User: How does a binder grip a mostly helical patch where leucine and isoleucine side chains lie among charged ones? It has to cover the greasy parts without stranding a charge away from water. My target is an antitoxin Xre/MbcA/ParS-like toxin-binding domain-containing protein from Sphingopyxis.

Target: MPAARARTNPFRRRRPFAPLPPQEAKRQGAISALAFQLLGGRDPALTFLNGESAELRGRPIAIATLSDTGYALVEREIRSRAAETGERHVR

Starting nanobody: QLQLVESGGGLVQAGGSLRLSCTASGSTAASGWFRQGPGKEREFVAYIFNSDGKTYYADSVKGRFTISRDNAKNTLYLQMNSLKSEDTAVYYCAAVPPDGPFRDVWGKGTRVTVSS

This is the structural model for those sequences.
């Protein structure tokens, strides 16, 4: 992400956007691509990534982005679901 | 702040076993193990959630490694059986606190060397 200088205006103040750290940006892109590839298309992938998971205490996309552990757990869940879907595709 | 101390690493012959321990200074919601072999990237090994005991394993260790916890001692274990030279690595404990974001706290690691 290009570095942009923040502009301060007291009458139009917004919370500054901080770009994701490089590792978080990489995890976000990678987990999204994996879900899209393996979960049967855009809608199933987005439903999974954005649905609240009580076990993970958050949305899978946020959890996978936040940490290496979160990424590993979400990746494994995607692959587990993909294996079930592949089994069902045989019939 | 939550702190993690690993122990139990050492030198072992291929086919042997080791048990790693990780003691936390306070409660955790979930915890697990990662490892980094020589010249390799750090990789996931195993993880366990404290609330329901659900476990996750890397395919490379499934059936050989078992993760478990002693909640009374705030201690996480990794039982490693049928060790292979490919298991040689520094093993790191990782945990998340009971509240707040799902962001790892890491130990300093314990070295495991599997010799032929």
């Amino acid at each position: 992400m290009p570095a942009a200088r923040a502009r301060t205006n007291p009458f139009r103040r917004r919370r500054p956007f901080a770009p994701l750290p490089p590792q978080e940006a990489k995890r976000q892109g990678a987990i999204s691509a994996l879900a899209f590839q393996l979960l049967g298309g855009r809608d199933p992938a987005l439903t999974f990534l954005n649905g609240e998971s009580a076990e993970l205490r958050g949305r899978p996309i946020a959890i996978a982005t936040l940490s290496d552990t979160g990424y590993a757990l979400v990746e494994r869940e995607i692959r587990s679901r993909a294996a079930e879907t592949g089994e069902r595709h045989v019939r | 702040q939550l702190q993690l101390v690993e122990s139990g690493g050492g030198l072992v012959q291929a086919g042997g076993s080791l048990r790693l321990s990780c003691t936390a200074s306070g409660s955790t919601a979930a915890s697990g193990w990662f490892r980094q072999g020589p010249g390799k990237e750090r990789e996931f090994v195993a993880y366990i959630f404290n609330s329901d005991g659900k476990t996750y394993y890397a395919d490379s260790v499934k059936g050989r490694f078992t993760i478990s916890r002693d909640n009374a001692k705030n201690t996480l274990y990794l039982q490693m059986n049928s060790l292979k030279s490919e298991d040689t690595a520094v093993y790191y404990c990782a945990a998340v606190p009971p509240d707040g974001p799902f962001r790892d706290v890491w130990g300093k690691g314990t070295r495991v060397t599997v010799s032929s």

Advisor: Each swap has to be judged on both shape and polarity. All structures and binding outcomes here are computed predictions, not measurements. Numbering runs sequentially along each chain and follows no antibody scheme.

User: What does a first round of A29Y+Y47I+K54R do?

Advisor: Binder Ala29 grazes target Arg57, Tyr47 rests on target Thr69 and Leu73, and Lys54 pairs with target Glu55. The variant is predicted to bind better and becomes the running best. Ile47 and Arg54 keep those partners, while Tyr29 lies against Arg57 and hydrogen-bonds to the Glu55 backbone. That added reach may help, though no swap is isolated.

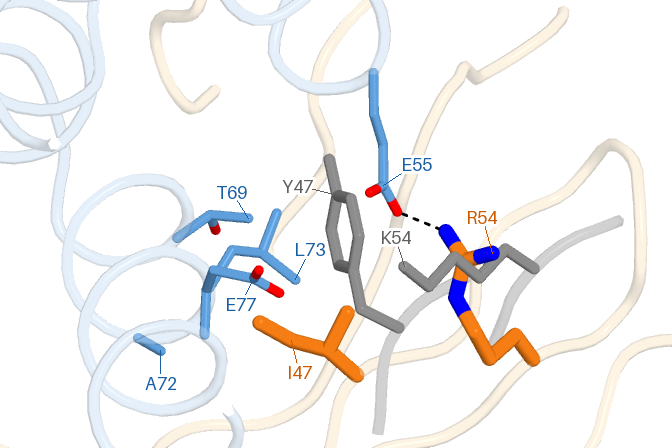
Y47I+K54R, old side chains gray and new ones orange, with target Glu55, Thr69 and Leu73 in blue. Here and below, any dashes link polar atoms that lie close in one sampled model; the text follows the consensus of the predictions, so the two can differ.

User: And R103P+D104E on top of that?

Advisor: Binder Arg103 forms a salt bridge with target Glu24, and Asp104 hydrogen-bonds to target Thr69 and the backbone at Asp68 and Thr69. Predicted binding is far worse. Pro103 meets target Leu66 but loses the bridge, and the longer Glu104 bonds to target Ser67 and Thr69 but misses the Asp68 backbone. Either loss could matter.

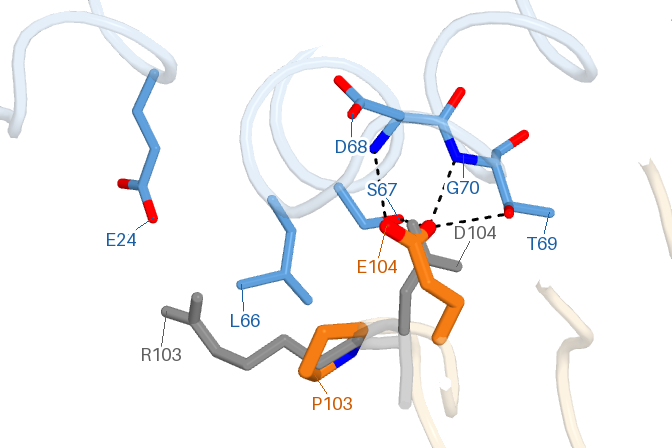
R103P+D104E with target Glu24, Leu66, Ser67, Asp68 and Thr69.

User: What about A94V+R103Y?

Advisor: Binder Ala94 just brushes target Thr69, while Arg103 has its bridge to target Glu24. This pair is predicted to bind far worse, with no reliable placement on the target. The lost charge or crowding near Thr69 might be responsible.

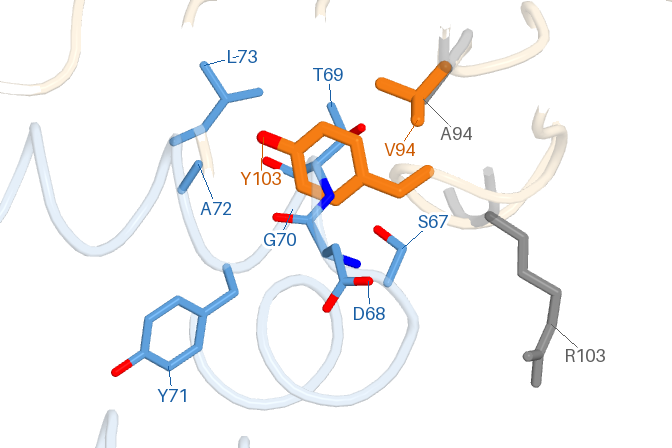
A94V+R103Y laid onto the earlier pose, near target Asp68 and Thr69.

User: How does P101D+F102S fare?

Advisor: Binder Pro101 has no steady partner, but Phe102 nestles against target Ile63, Gly70 and Leu73, its backbone bonding to target Ser67. The prediction is far worse binding. New contacts are uncertain, but serine probably leaves that hydrophobic patch uncovered.

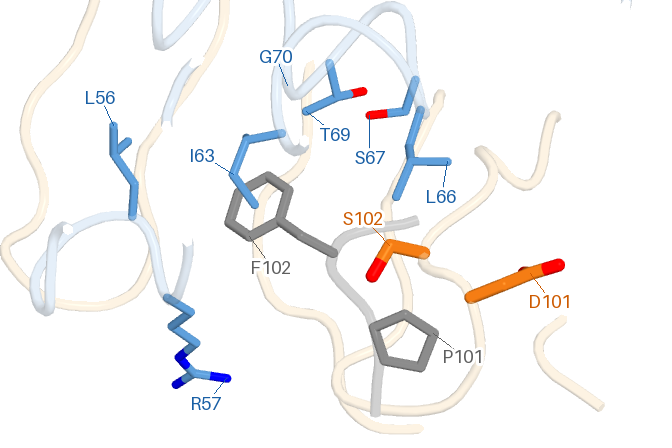
P101D+F102S with target Ile63, Leu66, Ser67 and Gly70.

User: And F102E+D104T?

Advisor: These replace the binder's ring on target Ile63 and Leu73 and its carboxylate at target Thr69. The design is predicted to bind far worse and finds no convincing pose. Burying glutamate would be costly, and threonine is unlikely to reproduce aspartate's hydrogen bonds.

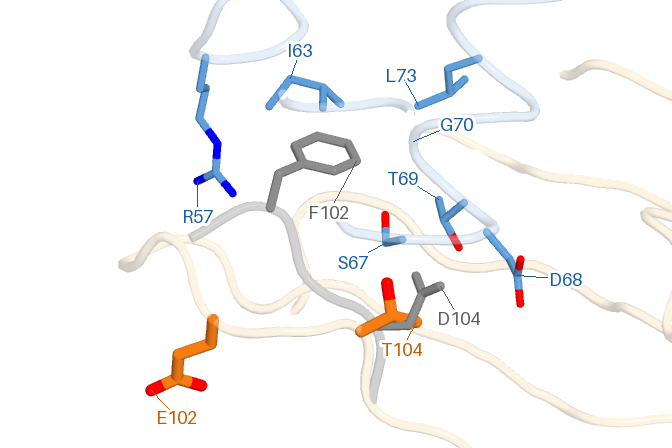
F102E+D104T laid onto the earlier pose, near target Ile63, Thr69 and Leu73.

User: What happens with Y29A+I47Y+S51G?

Advisor: Binder Tyr29 touches target Glu55 and Arg57, Ile47 touches target Thr69 and Leu73, and Ser51 has no lasting contact. Modelled binding is far worse, and the pose is unresolved. Two earlier swaps are undone here, and glycine may also loosen its loop.

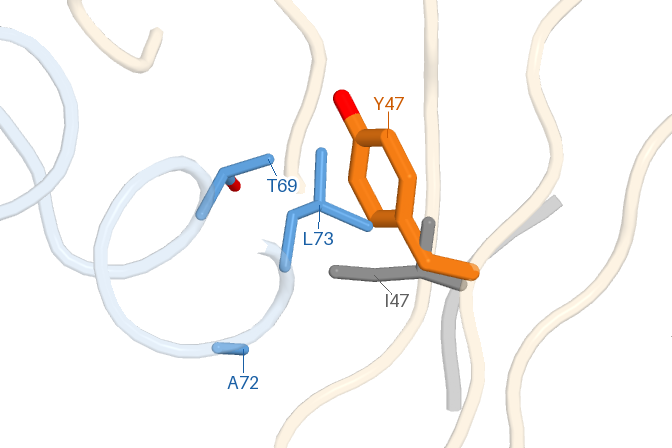
I47Y with target Thr69, Ala72 and Leu73.

User: How about I47Y+D52N+F102Y?

Advisor: Binder Ile47 and Phe102 share target Leu73, while Asp52 has no regular partner. This round is predicted to bind worse. Asn52 gains a hydrogen bond to target Glu55 and both tyrosines reach Leu73, but the bonds from binder 102 to target Ser67 and from binder Asp104 to target Asp68 disappear. Those losses may outweigh the gain.

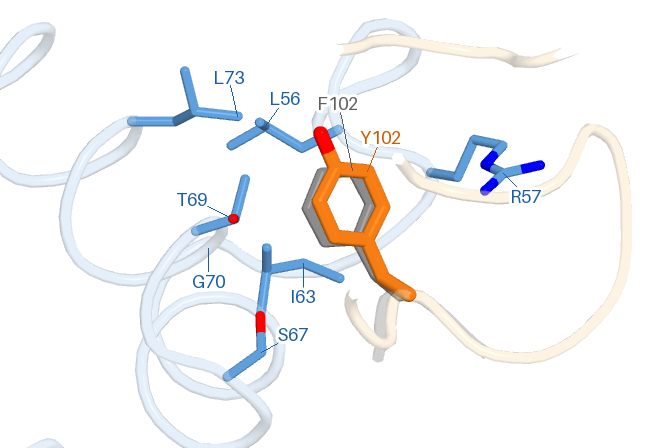
F102Y with target Leu56, Ile63, Ser67 and Leu73.

User: And Y56N+D104L?

Advisor: Binder Tyr56 leans on target Arg76, and Asp104 holds the backbone at target Asp68 and Thr69. Far worse binding is predicted, without a trustworthy pose. Leucine's side chain cannot accept hydrogen bonds and asparagine offers less surface, so both could contribute.

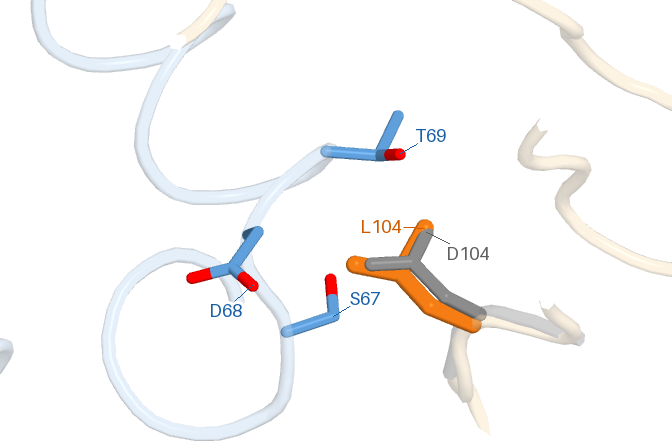
D104L laid onto the earlier pose, near target Ser67, Asp68 and Thr69.

User: What does P97Y+F102Q give?

Advisor: Binder Pro97 bonds through its backbone to target Arg57, and Phe102 covers target Ile63, Gly70 and Leu73. The variant is predicted to bind far worse. Tyr97 finds no stable partner and Gln102 only skims target Leu66, suggesting that this stretch of loop loses its hold.

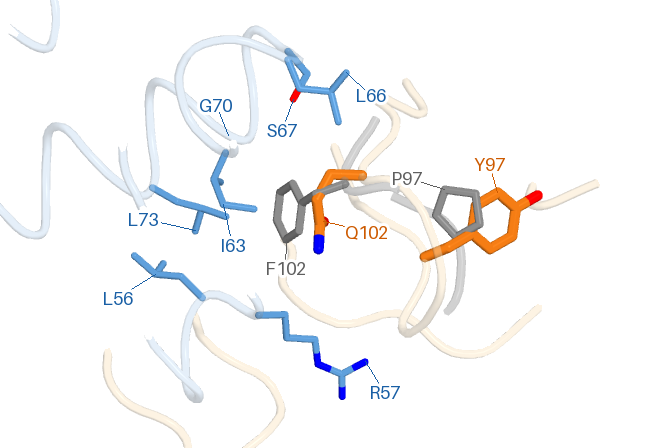
P97Y+F102Q with target Arg57, Ile63, Leu66 and Leu73.

User: What about S51P+P101N?

Advisor: Neither binder Ser51 nor Pro101 touches the target consistently. The pair is predicted to bind far better and joins the first round's swaps in the running best. Pro51 now rests on target Arg57, and Asn101 grazes target Leu66. Binder Tyr29 shifts to target Leu73 and the Leu56 backbone, while binder Phe102 sits on target Ala62, Ile63 and Leu66. Adding a proline to one loop and removing one from another may let the interface reseat, since the direct contacts alone explain little.

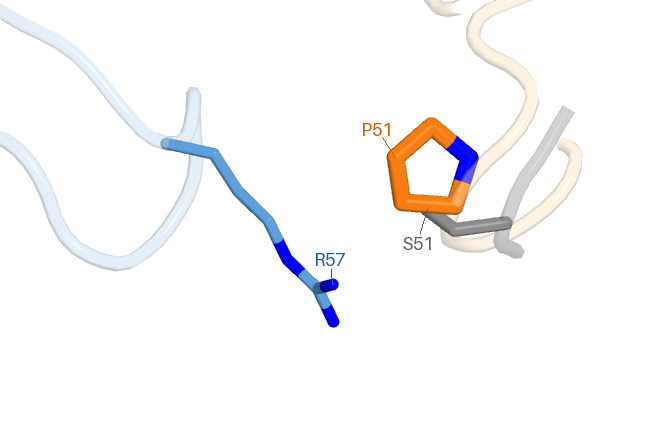
S51P beside target Arg57, with the old binder laid onto the new pose.

User: From there, how does Y29W+F49L+F102Y do?

Advisor: Binder Tyr29 and Phe102 sit as just described, and Phe49 spans target Glu55, Leu56 and Leu73. Predicted binding gets worse. Tyr102 adds a bond to the target's Arg57 backbone, but Trp29 loses the hydrogen bond to Leu56, and Leu49 keeps only Leu73. The missing hydroxyl at 29 and thinner packing are plausible causes.

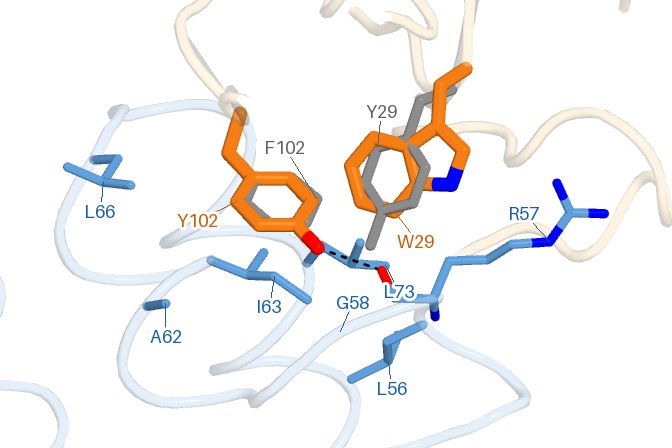
Y29W+F102Y with target Leu56, Arg57, Ile63 and Leu73.

User: And V96I+F102Y?

Advisor: Binder Val96 touches target Thr69, and Phe102 lies on target Ala62, Ile63 and Leu66. This design is predicted to bind better, so both swaps are carried forward. The partners stay the same and do not explain the gain, though isoleucine may fill the space by Thr69 more snugly.

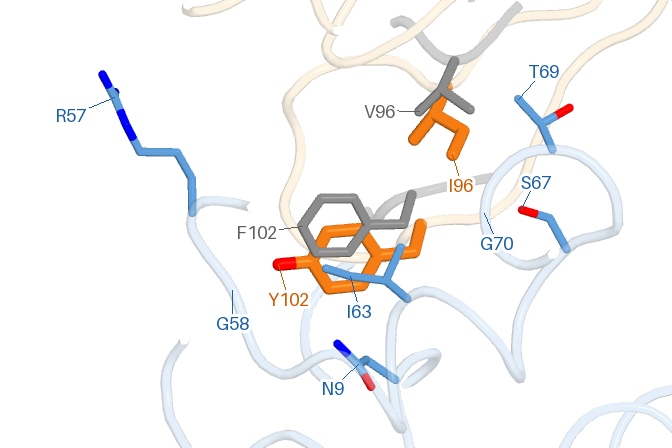
V96I+F102Y with target Ile63, Ser67 and Thr69.

User: What happens with N101P+Y102F?

Advisor: Binder Asn101 brushes target Leu66, and Tyr102 covers target Ala62, Ile63 and Leu66. Predicted binding is essentially unchanged, and the running best stays. Proline and phenylalanine keep those contacts. This hints that binder Pro51 and Ile96 drove the earlier gains, although neither is tested alone.

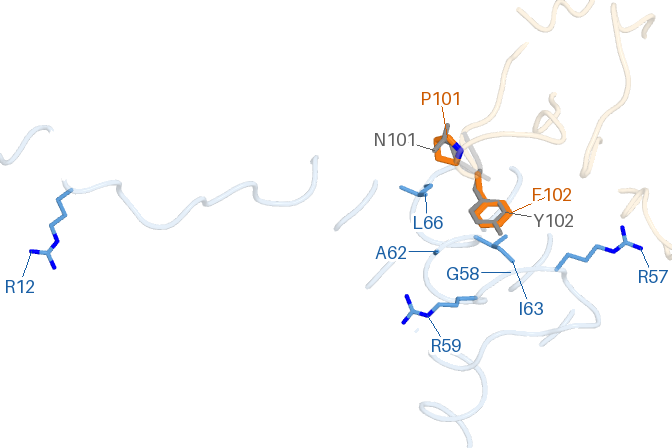
N101P+Y102F with target Ala62, Ile63 and Leu66.

User: How does R103F+D104I fare?

Advisor: Binder Arg103 still pairs with target Glu24, and Asp104 still bonds to target Asp68 and Thr69. The variant is expected to bind far worse, and its placement is uncertain. Probably the nonpolar side chains cannot make up for those polar links.

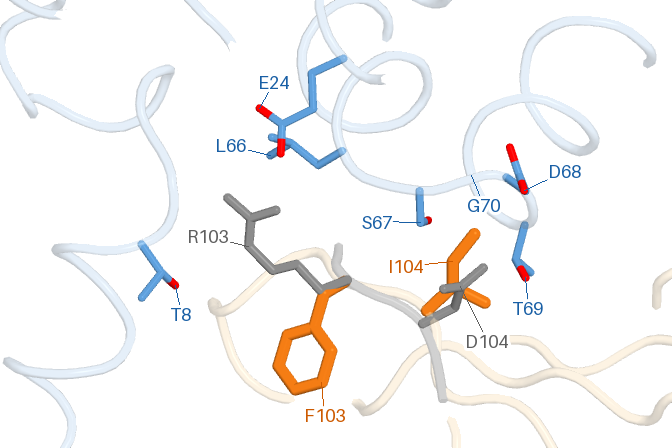
R103F+D104I laid onto the earlier pose, near target Glu24, Asp68 and Thr69.

User: And I47Y+N101S?

Advisor: Binder Ile47 sits on target Thr69 and Leu73, with Asn101 at the edge of target Leu66. The prediction is worse binding. Ser101 keeps that light touch, while Tyr47 leaves Thr69, spreads over target Ala72, Leu73 and Arg76, and bonds to the Leu73 backbone. Binder Tyr56 loses Leu73, so the larger ring may be displacing its neighbors.

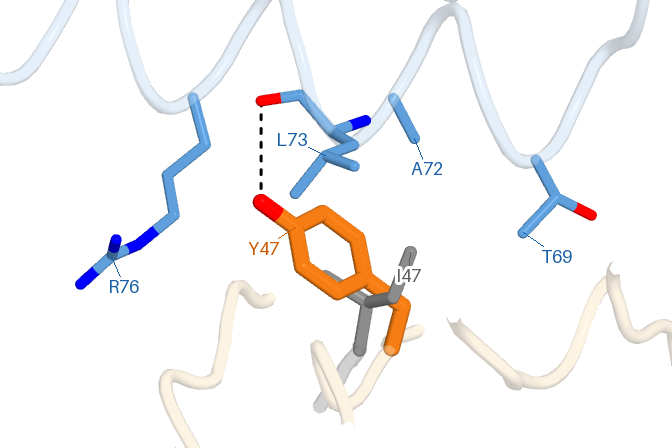
I47Y with target Thr69, Ala72, Leu73 and Arg76.

User: What about Y29A+A95L+Y102W?

Advisor: Binder Tyr29 holds target Leu56 and Leu73, Ala95 scarcely reaches target Thr69, and Tyr102 covers the patch around target Ile63. This round is predicted to bind far worse, with no dependable pose. Losing the ring at 29 or adding bulk at the other two positions could each spoil the fit.

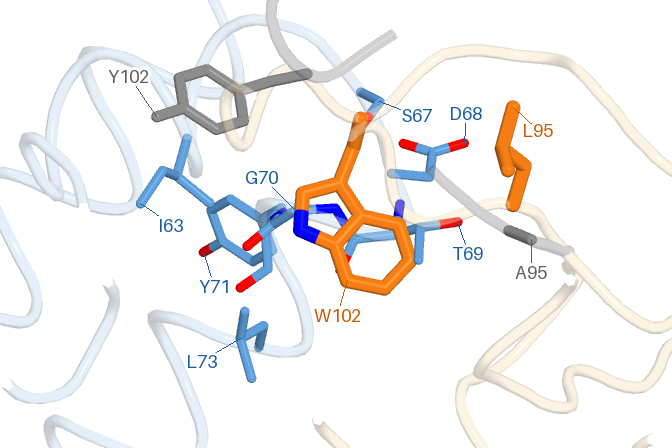
A95L+Y102W laid onto the earlier pose, near target Ile63, Thr69 and Leu73.

User: Which design comes out best overall?

Advisor: The one carrying A29Y+Y47I+S51P+K54R+V96I+P101N+F102Y. It is predicted to bind far better than the start, with a confidently modelled interface.

Its sequence: QLQLVESGGGLVQAGGSLRLSCTASGSTYASGWFRQGPGKEREFVAIIFNPDGRTYYADSVKGRFTISRDNAKNTLYLQMNSLKSEDTAVYYCAAIPPDGNYRDVWGKGTRVTVSS

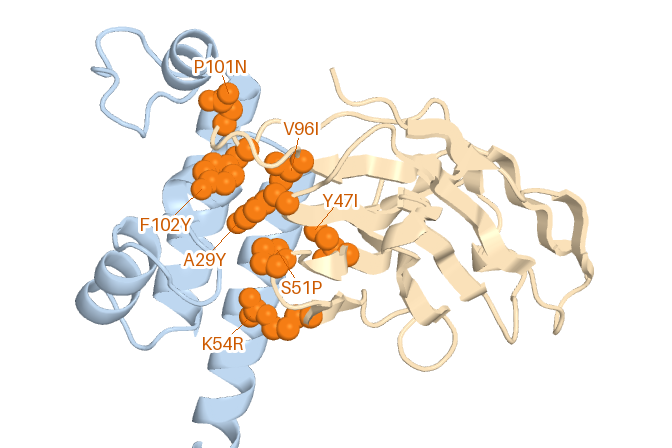
The final complex, target pale blue and binder pale orange, with side chains that differ from the start as orange spheres.

User: So what does this target want from a binder?

Advisor: The predictions favor a close-fitting hydrophobic center. Binder Tyr29, Ile47, Phe49 and Tyr56 surround target Leu73, binder Phe34 and Ile96 meet target Thr69, and binder Pro51 rests on target Arg57. Either phenylalanine or tyrosine at binder 102 covers target Ala62, Ile63 and Leu66.

Around that center they favor matched polar groups. The short carboxylate of binder Asp104 takes hydrogen bonds from the target backbone at Asp68 and Thr69. Binder Arg42, Arg54 and Arg103 pair with target Asp68, Glu77 and Glu24 respectively, and binder Asp59 pairs with target Arg76.

The predictions disfavor binders that replace Arg103 or Asp104, return to Ala29 or Tyr47, or put serine, glutamate, glutamine or tryptophan at 102. Every round combines swaps, so each preference is an inference, firmest where the same pattern recurs alongside different swaps.